Nanobody substitutions against a Nitratireductor DUF1488 protein

The target is a DUF1488 domain-containing protein from an unclassified Nitratireductor.

Target sequence: MMVLDFPNKARSYDRNRRCVRFLGYDGLFEVSFFVQANALVSTENGINEGELLQVFDGARGTVYDAARKVYARGRQAAYLVTAKDF

Starting nanobody, numbered sequentially along the chain: QVQLQESGGGLVQAGGSLRLSCAVSGISLSKLIMYWYRQAPGKQRELVAIIFSNGNTVYADSAKGRFTISRDNTKNTVYLQMDNLKPEDTAVYYCNAKDRSPVYWGQGTQVTVSS

Predicted structure:
Amino acid sequence: MMVLDFPNKARSYDRNRRCVRFLGYDGLFEVSFFVQANALVSTENGINEGELLQVFDGARGTVYDAARKVYARGRQAAYLVTAKDF
Amino acid sequence: QVQLQESGGGLVQAGGSLRLSCAVSGISLSKLIMYWYRQAPGKQRELVAIIFSNGNTVYADSAKGRFTISRDNTKNTVYLQMDNLKPEDTAVYYCNAKDRSPVYWGQGTQVTVSS
């Protein structure tokens, strides 16, 4: 059974998508993930990038579990994690 | 209609404790992501704590080790236990809920910590 894993801890805020980009690995295959900023923090007053990335770093286990569920729905070029996925 | 109602704020001496409550009506708490935010006079609203629908929690650095977010799905209520309070914790505290696109806010409860 292949296991989606997240050994590369790199992440960045993608302003155009309003998402945090992060990477997973299905064996040797690199998989691109995005999690919506508004799934992690309130965004009504704009996005505090520092706060957002701090929350992502604290929530990595939770985000990765959601990412595994999204990934299981079928192959895509990139995967979007939203609030409903948690 | 979804409503969030905070309670439990008040005046407390530094080093003291308070427990805030956020009663949720109109929607089941069990599938929501719940947040506590706070806003001190003249400052931007800042995150304090998150509890995800699966029970996992995240805290802002200012809250780690002193504050605990929890939920009771049978009472449809989220709590913020605040221990070892400092004057810097003085703010209006808001609960916030996210159900996909809709975002719900409470009216806020004042916490004042005297030195």
């Amino acid at each position: 059974m292949m296991v989606l894993d997240f050994p590369n801890k790199a992440r960045s805020y993608d302003r155009n998508r309003r998402c945090v980009r992060f990477l997973g690995y299905d064996g040797l295959f690199e998989v691109s993930f995005f999690v919506q900023a508004n799934a992690l923090v309130s965004t009504e007053n704009g996005i505090n990038e520092g706060e957002l990335l701090q929350v992502f770093d604290g929530a990595r286990g939770t985000v990765y579990d959601a990412a595994r569920k999204v990934y299981a729905r079928g192959r895509q070029a990139a995967y979007l994690v939203t609030a409903k996925d948690f | 209609q979804v409503q969030l109602q905070e309670s439990g704020g008040g005046l407390v001496q530094a080093g003291g404790s308070l427990r805030l409550s956020c009663a949720v009506s109109g929607i089941s708490l069990s599938k929501l992501i719940m947040y506590w935010y706070r806003q001190a006079p003249g400052k931007q609203r800042e995150l304090v704590a998150i509890i995800f629908s699966n029970g996992n929690t995240v805290y802002a650095d200012s809250a780690k080790g002193r504050f605990t977010i929890s939920r009771d799905n049978t009472k449809n209520t989220v709590y913020l236990q605040m221990d070892n309070l400092k004057p810097e914790d003085t703010a209006v505290y808001y609960c916030n809920a996210k159900d996909r696109s809709p975002v719900y806010w409470g009216q806020g409860t004042q916490v004042t910590v005297s030195s």

All structures and binding effects described here are computed predictions, not measurements.

1. Isoleucine in place of Thr57, in the binder's CDR2, is predicted to leave its hold on the target tighter than that of the starting design. Neither side chain makes a lasting contact with the target, so the contacts do not explain the gain. Isoleucine suits an extended backbone and might steady this part of CDR2. The variant becomes the baseline.

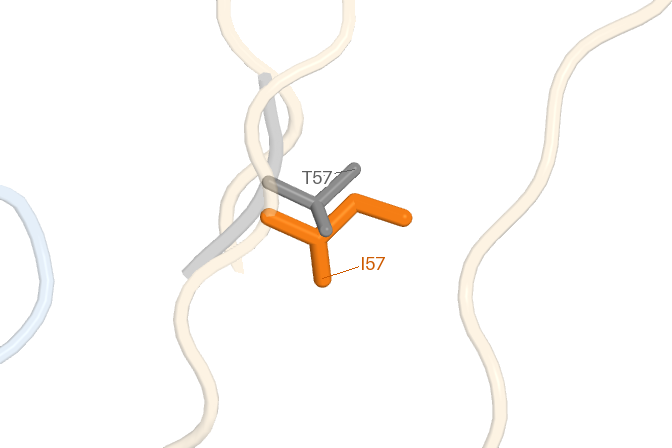
Isoleucine in place of Thr57, with no target residue near enough to draw; close-ups show the old side chain in gray, the new one in orange and target residues in blue. Throughout, dashed lines are the polar contacts of just the one model drawn; the text counts only contacts that most of the models share.

2. The predicted effect of isoleucine in place of Tyr35, in CDR1, is a large reduction in binding against the baseline. The tyrosine rests against target Leu40, whereas the variant cannot be placed on the target with any certainty. Isoleucine is hydrophobic but short and branched, which suggests that a nonpolar side chain alone is insufficient here. Tyr35 stays.

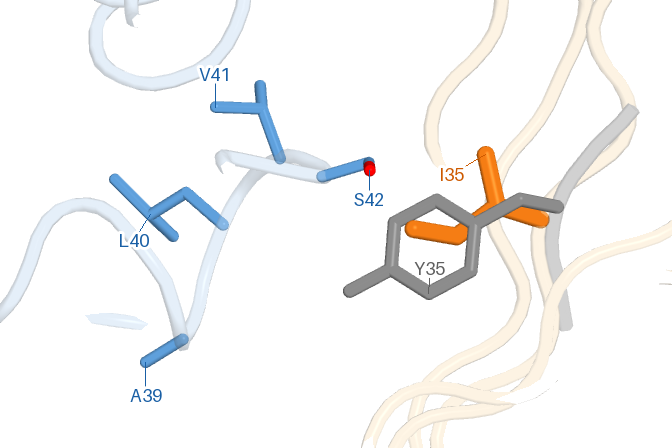
Isoleucine in place of Tyr35, with target Ala39, Leu40, Val41 and Ser42.

3. For histidine in place of Ser53 together with serine in place of Asn56, both in CDR2, the predicted outcome is a loss of affinity. His53 lies against target Phe86, which the original serine only grazes. Ser56, however, hardly reaches target Thr62, where the asparagine both packs and forms a hydrogen bond. The lost polar contact may outweigh the new ring contact, although the paired substitutions cannot be judged separately. Neither is kept.

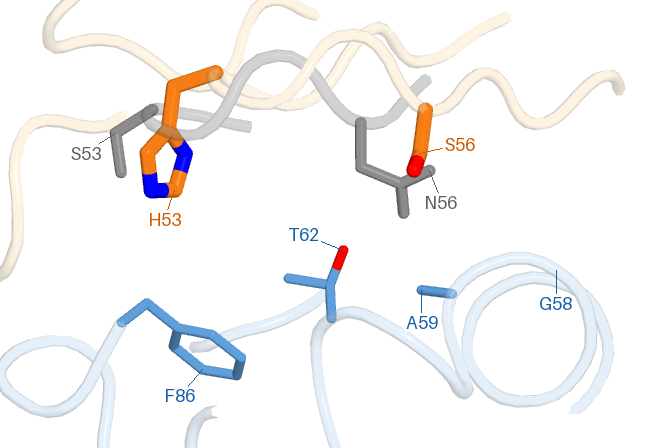
Histidine in place of Ser53 and serine in place of Asn56, with target Gly58, Ala59, Thr62 and Phe86.

4. Phenylalanine in place of Asn56, combined with arginine in place of Asn96 in CDR3, is expected to weaken binding greatly. In the baseline, Asn56 hydrogen-bonds to target Thr62 and Asn96 brushes target Ser42; the variant has no dependable binding geometry. Phenylalanine cannot reproduce that bond, and arginine needs much more room than asparagine. Either could be responsible, and both are discarded.

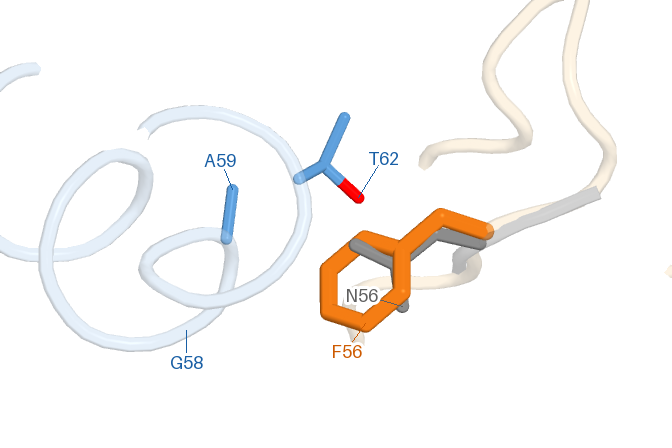
Phenylalanine in place of Asn56, with target Gly58, Ala59 and Thr62.

5. Leucine in place of Phe52, in CDR2, leaves the predicted hold about as it is in the baseline. The binder nevertheless sits differently. The phenyl ring meets target Leu40, Ala59 and Thr62, whereas leucine meets target Val55 and Gly58. A fairly large hydrophobic side chain can apparently find other support along this helix, but with no clear advantage. Phe52 is retained.

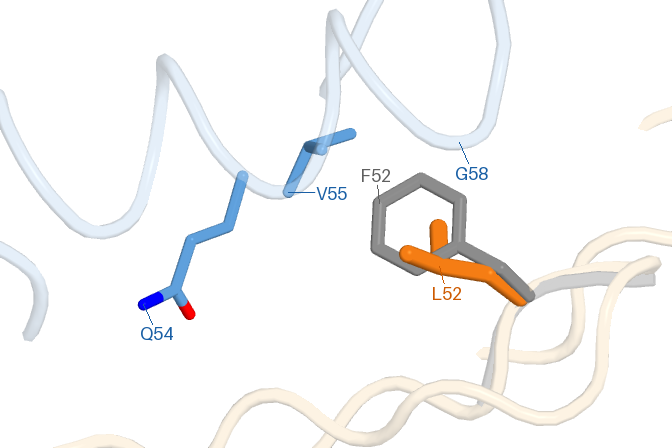
Leucine in place of Phe52, with the old binder laid onto the new pose and target Gln54, Val55 and Gly58 drawn.

6. The computed effect of arginine in place of Phe52, with proline in place of Arg100 in CDR3, is a severe reduction in binding. Phe52 normally covers target Leu40, Ala59 and Thr62, and Arg100 lies along target Lys84. No reliable complex emerges for the variant. It brings a charge to a largely nonpolar patch while shortening a contacting side chain and constraining CDR3, so the cause cannot be assigned to one position. The baseline stands.

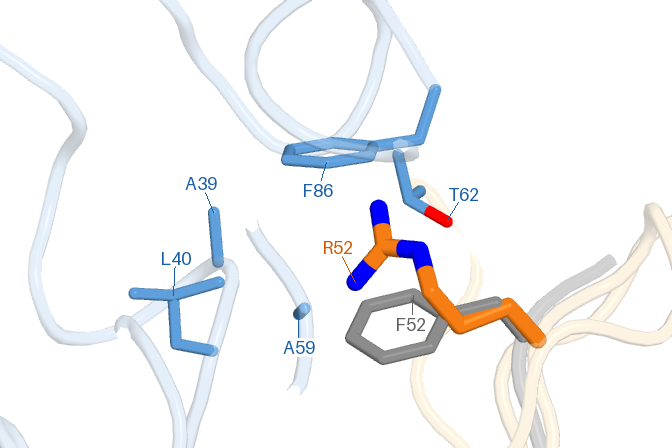
Arginine in place of Phe52, laid onto the earlier design's pose, with target Ala39, Leu40, Ala59, Thr62 and Phe86.

7. For lysine in place of Tyr35, the predicted outcome is a large loss of affinity. The ring that contacts target Leu40 is gone, and the binder's position becomes uncertain. Lysine has length and a polar tip, but it is flexible and its charge is costly to bury. Taken with the isoleucine result, this suggests that the site favors a flat ring. The substitution is dropped.

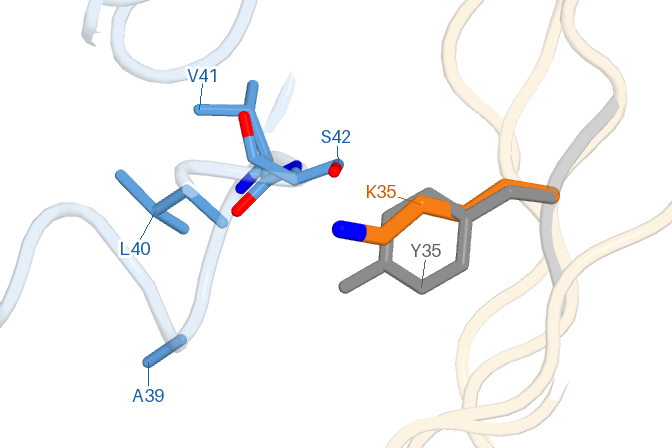
Lysine in place of Tyr35, laid onto the earlier design's pose, with target Ala39, Leu40, Val41 and Ser42.

8. Histidine in place of Tyr35 is expected to leave binding essentially unchanged. Where tyrosine presses against target Leu40, histidine forms a hydrogen bond to that residue's backbone. The smaller ring seems to make up in polar interaction what it gives away in surface. With no clear gain, the baseline keeps tyrosine.

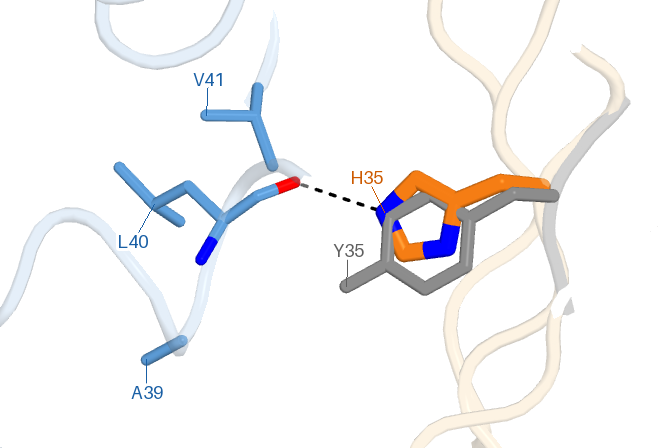
Histidine in place of Tyr35, with target Ala39, Leu40 and Val41.

9. Isoleucine in place of Val58 in CDR2, together with threonine in place of Lys98 in CDR3, leaves the modelled hold far looser. In the baseline, Val58 fits against target Gly58 and Ala59, while Lys98 contacts target Asn38 and hydrogen-bonds to its backbone. The variant yields no trustworthy arrangement. Isoleucine may crowd the helix, or threonine may fall short of the backbone, and this trial cannot distinguish the two. Neither is carried forward.

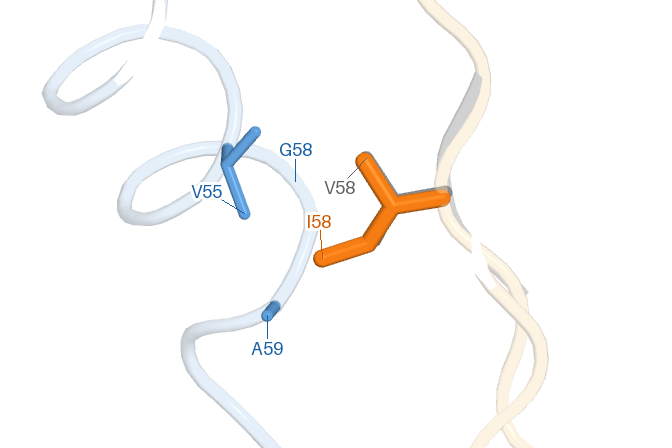
Isoleucine in place of Val58, laid onto the earlier design's pose, with target Val55, Gly58 and Ala59.

10. The predicted effect of phenylalanine in place of Tyr35 is a reduction in binding. Without the hydroxyl, the ring only skims target Leu40 and Val41, and the binder shifts. Binder Tyr37, Leu47 and Phe52 gain contacts with target Thr43, Ile47 and Val55, respectively. However, Leu47 loses its packing and backbone hydrogen bond with target Glu51, and binder Asn54 loses its bond to target Thr62. Since histidine is tolerated, position 35 appears to need a ring that can also hydrogen-bond. Tyrosine remains.

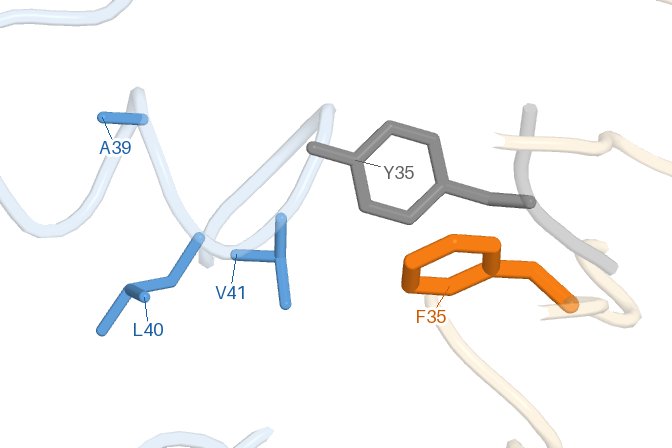
Phenylalanine in place of Tyr35, with target Ala39, Leu40 and Val41.

11. For tyrosine in place of both Asn56 and Arg100, the predicted outcome is a steep loss of affinity. The original residues engage target Thr62 and Lys84, respectively, and the variant finds no well-supported placement. Tyrosine can hydrogen-bond, but its rigid ring may put the hydroxyl in the wrong location at either site. The separate effects are unresolved, and the baseline is unchanged.

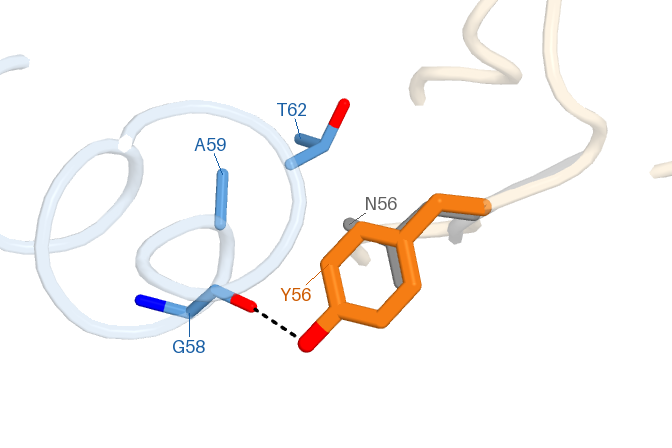
Tyrosine in place of Asn56, with target Gly58, Ala59 and Thr62.

12. Valine in place of Phe52 is expected to weaken binding sharply. The phenyl ring spans target Leu40, Ala59 and Thr62, but with valine no convincing complex forms. Leucine is tolerated here, so the likely difficulty is size and shape: valine branches close to the backbone and has less reach. Phe52 stays.

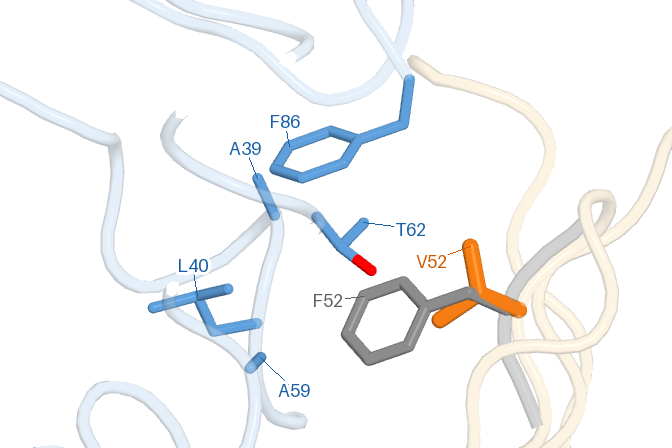
Valine in place of Phe52, laid onto the earlier design's pose, with target Ala39, Leu40, Ala59, Thr62 and Phe86.

13. Glutamate in place of Asn56 leaves the predicted hold tighter than in the baseline. Asparagine engages only target Thr62. Glutamate keeps a hydrogen bond to that residue, adds bonds to the backbone of target Gly61 and Thr62, and lies against target Ala59 and Gly61. Its longer side chain probably lets the carboxylate reach backbone NH groups, which are good partners for a negative charge. Elsewhere, binder Lys98 gains contact with target Ala39 and binder Val58 loses contact with target Ala59. Glu56 joins Ile57 in the new baseline.

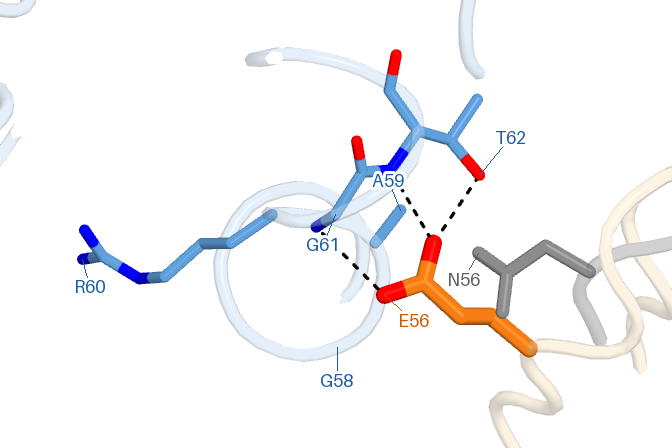
Glutamate in place of Asn56, with target Gly58, Ala59, Arg60, Gly61 and Thr62.

14. The computed effect of glutamine in place of Phe52 is a large reduction in binding. In the present baseline, the ring rests against target Ala59 and Thr62; with glutamine, the binder has no settled position. Glutamine has at least the reach of leucine but ends in a polar amide, so the site appears to need hydrophobic character as well as size. The substitution is not kept.

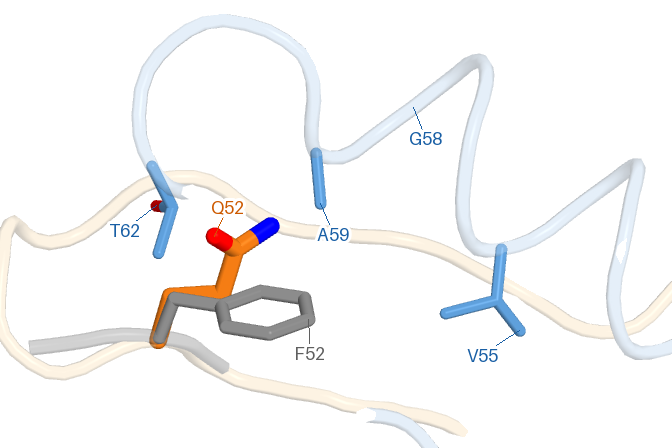
Glutamine in place of Phe52, laid onto the earlier design's pose, with target Val55, Gly58, Ala59 and Thr62.

15. For methionine in place of both Ile50 in CDR2 and Ser101 in CDR3, the predicted outcome is a large loss of affinity. Each methionine keeps its predecessor's partner, target Val55 and Lys84, respectively. The losses lie elsewhere: binder Tyr35 leaves target Leu40, binder Arg45 loses a salt bridge with target Glu44, and binder Glu56 loses its bond to the backbone of target Gly61. A longer side chain at either position may disturb the fit of the surrounding interface. Both substitutions are discarded.

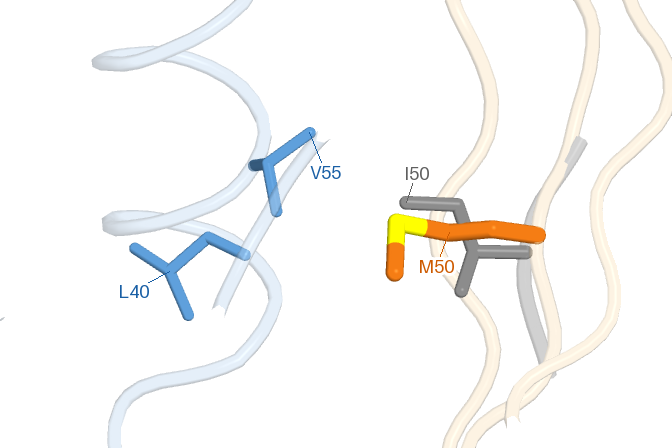
Methionine in place of Ile50, with target Leu40 and Val55.

16. Proline in place of Ser53 in CDR2, together with aspartate in place of Pro102 in CDR3, is expected to strengthen binding. Neither position touches the target consistently before or after, and binder Tyr59 even loses a backbone hydrogen bond to target Gln54. The contacts therefore offer no explanation. Adding a proline to one loop and removing one from another could alter their preferred shapes, but neither substitution can be credited alone. Both enter the baseline.

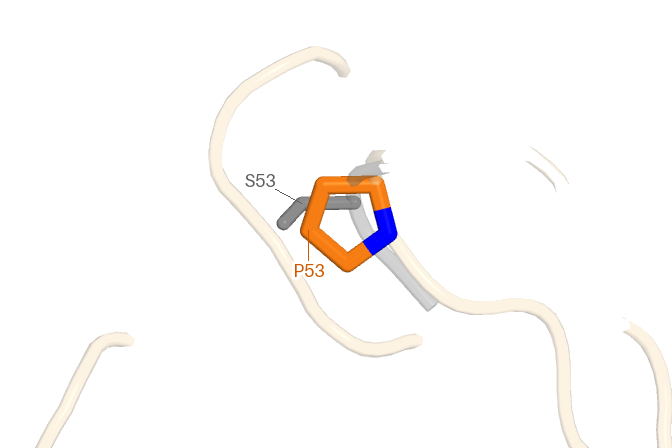
Proline in place of Ser53, with no target residue near enough to draw.

17. Aspartate in place of Ser101 leaves the modelled hold much as it is. Both residues sit against target Lys84. An acid beside a lysine might seem attractive, but no salt bridge appears, perhaps because water competes for both charges. The baseline keeps serine.

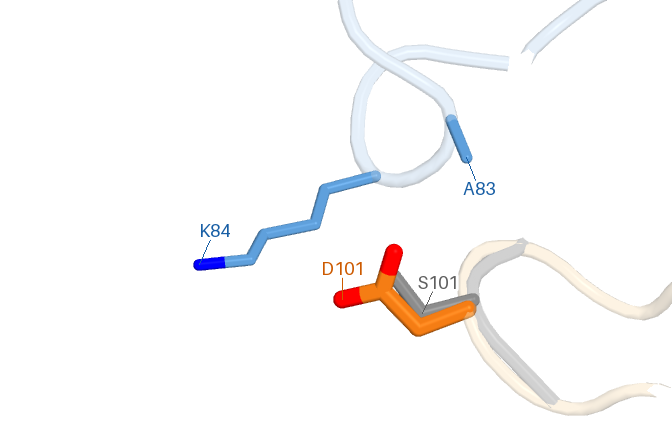
Aspartate in place of Ser101, with target Ala83 and Lys84.

18. The predicted effect of tyrosine in place of Glu56 is a reduction in binding. The hydrogen bonds to target Gly61 and Thr62 give way to a bond with the backbone of target Gln54 and packing against target Gly58. The binder shifts, and its framework residues Arg45, Glu46 and Leu47 meet target Asn45. Meanwhile, binder Tyr35 loses target Leu40, and binder Phe52 and Asn54 lose target Thr62. The new contacts apparently do not compensate for the anchoring that the carboxylate provides. Glu56 stays.

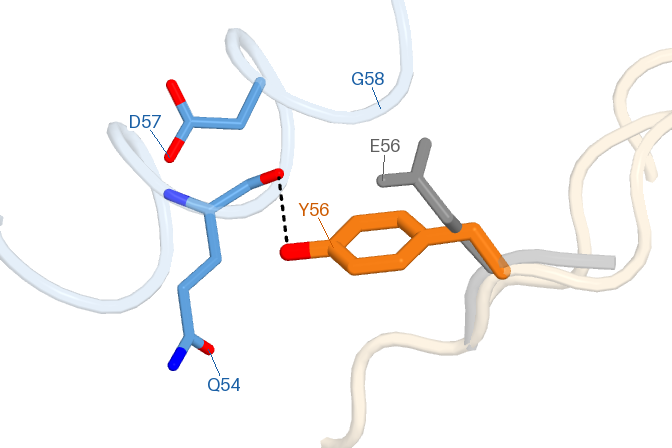
Tyrosine in place of Glu56, with the old binder laid onto the new pose and target Gln54, Asp57 and Gly58 drawn.

19. For leucine in place of Arg100, the predicted outcome is a large loss of affinity. Leucine still touches target Lys84 but cannot supply arginine's hydrogen bond to its backbone. Binder Tyr35 and Glu56 also lose their bonds to the backbone of target Leu40 and Gly61. Binder Leu47, Phe52 and Val58 gain contacts with target Glu51, Phe86 and Ala59, respectively, without making up the difference. Arginine's long reach and polar tip thus seem to help position the whole binder, and it is retained.

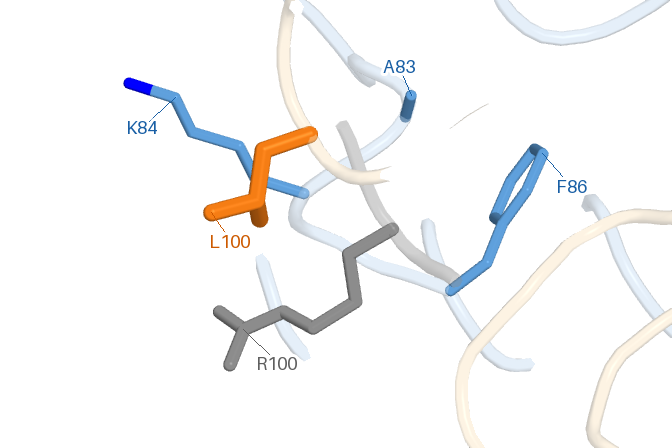
Leucine in place of Arg100, with target Ala83, Lys84 and Phe86.

The best design overall is the baseline established in trial 16, carrying Pro53, Glu56, Ile57 and Asp102. It is predicted to bind far better than the starting nanobody, and its interface is modelled with confidence.

Final sequence: QVQLQESGGGLVQAGGSLRLSCAVSGISLSKLIMYWYRQAPGKQRELVAIIFPNGEIVYADSAKGRFTISRDNTKNTVYLQMDNLKPEDTAVYYCNAKDRSDVYWGQGTQVTVSS

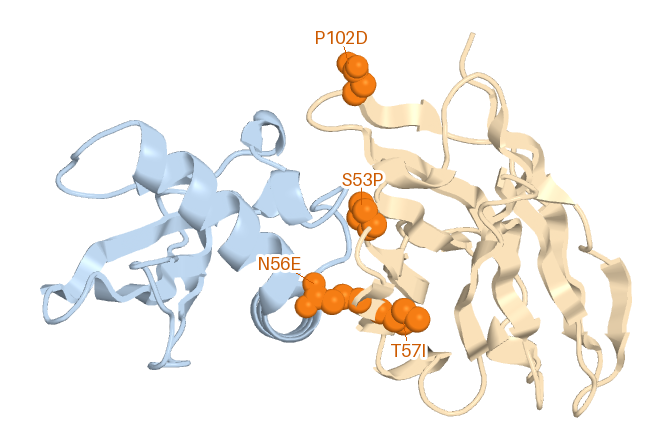
The final complex, with the target in pale blue, the binder in pale orange and the side chains that differ from the start as orange spheres.

The predictions favor a binder that covers the target's helical surface with hydrophobic side chains and surrounds them with hydrogen bonds, many to the target's backbone. Binder Ile50 and Val58 meet target Val55, with Val58 also against target Gly58, while Phe52 covers target Ala59 and Thr62. Position 52 favors a large hydrophobe, with leucine tolerated in a different pose. Position 35 favors a ring with a polar group, tyrosine or histidine, directed at target Leu40. Glutamate is the best residue tried at position 56, where it bonds to target Gly61 and Thr62, and arginine is favored at position 100 for the backbone of target Lys84.

Further polar contacts link binder Tyr37 to target Ser42 and Thr43, binder Gln44 to target Gly46, binder Asn54 to target Thr62, binder Asn96 to target Ser42, and binder Lys98 to target Asn38, although none of these positions is tested alone. Position 101 accepts serine or aspartate beside target Lys84. Away from direct contact, the predictions also favor Ile57 and the pairing of Pro53 with Asp102.

The substitutions to avoid, on these predictions, are nonaromatic or purely nonpolar residues at 35, small or polar residues at 52, an aromatic ring at 56, and the removal of arginine at 100. Additional packing contacts do not appear to repay the loss of the hydrogen bonds that hold the binder in position.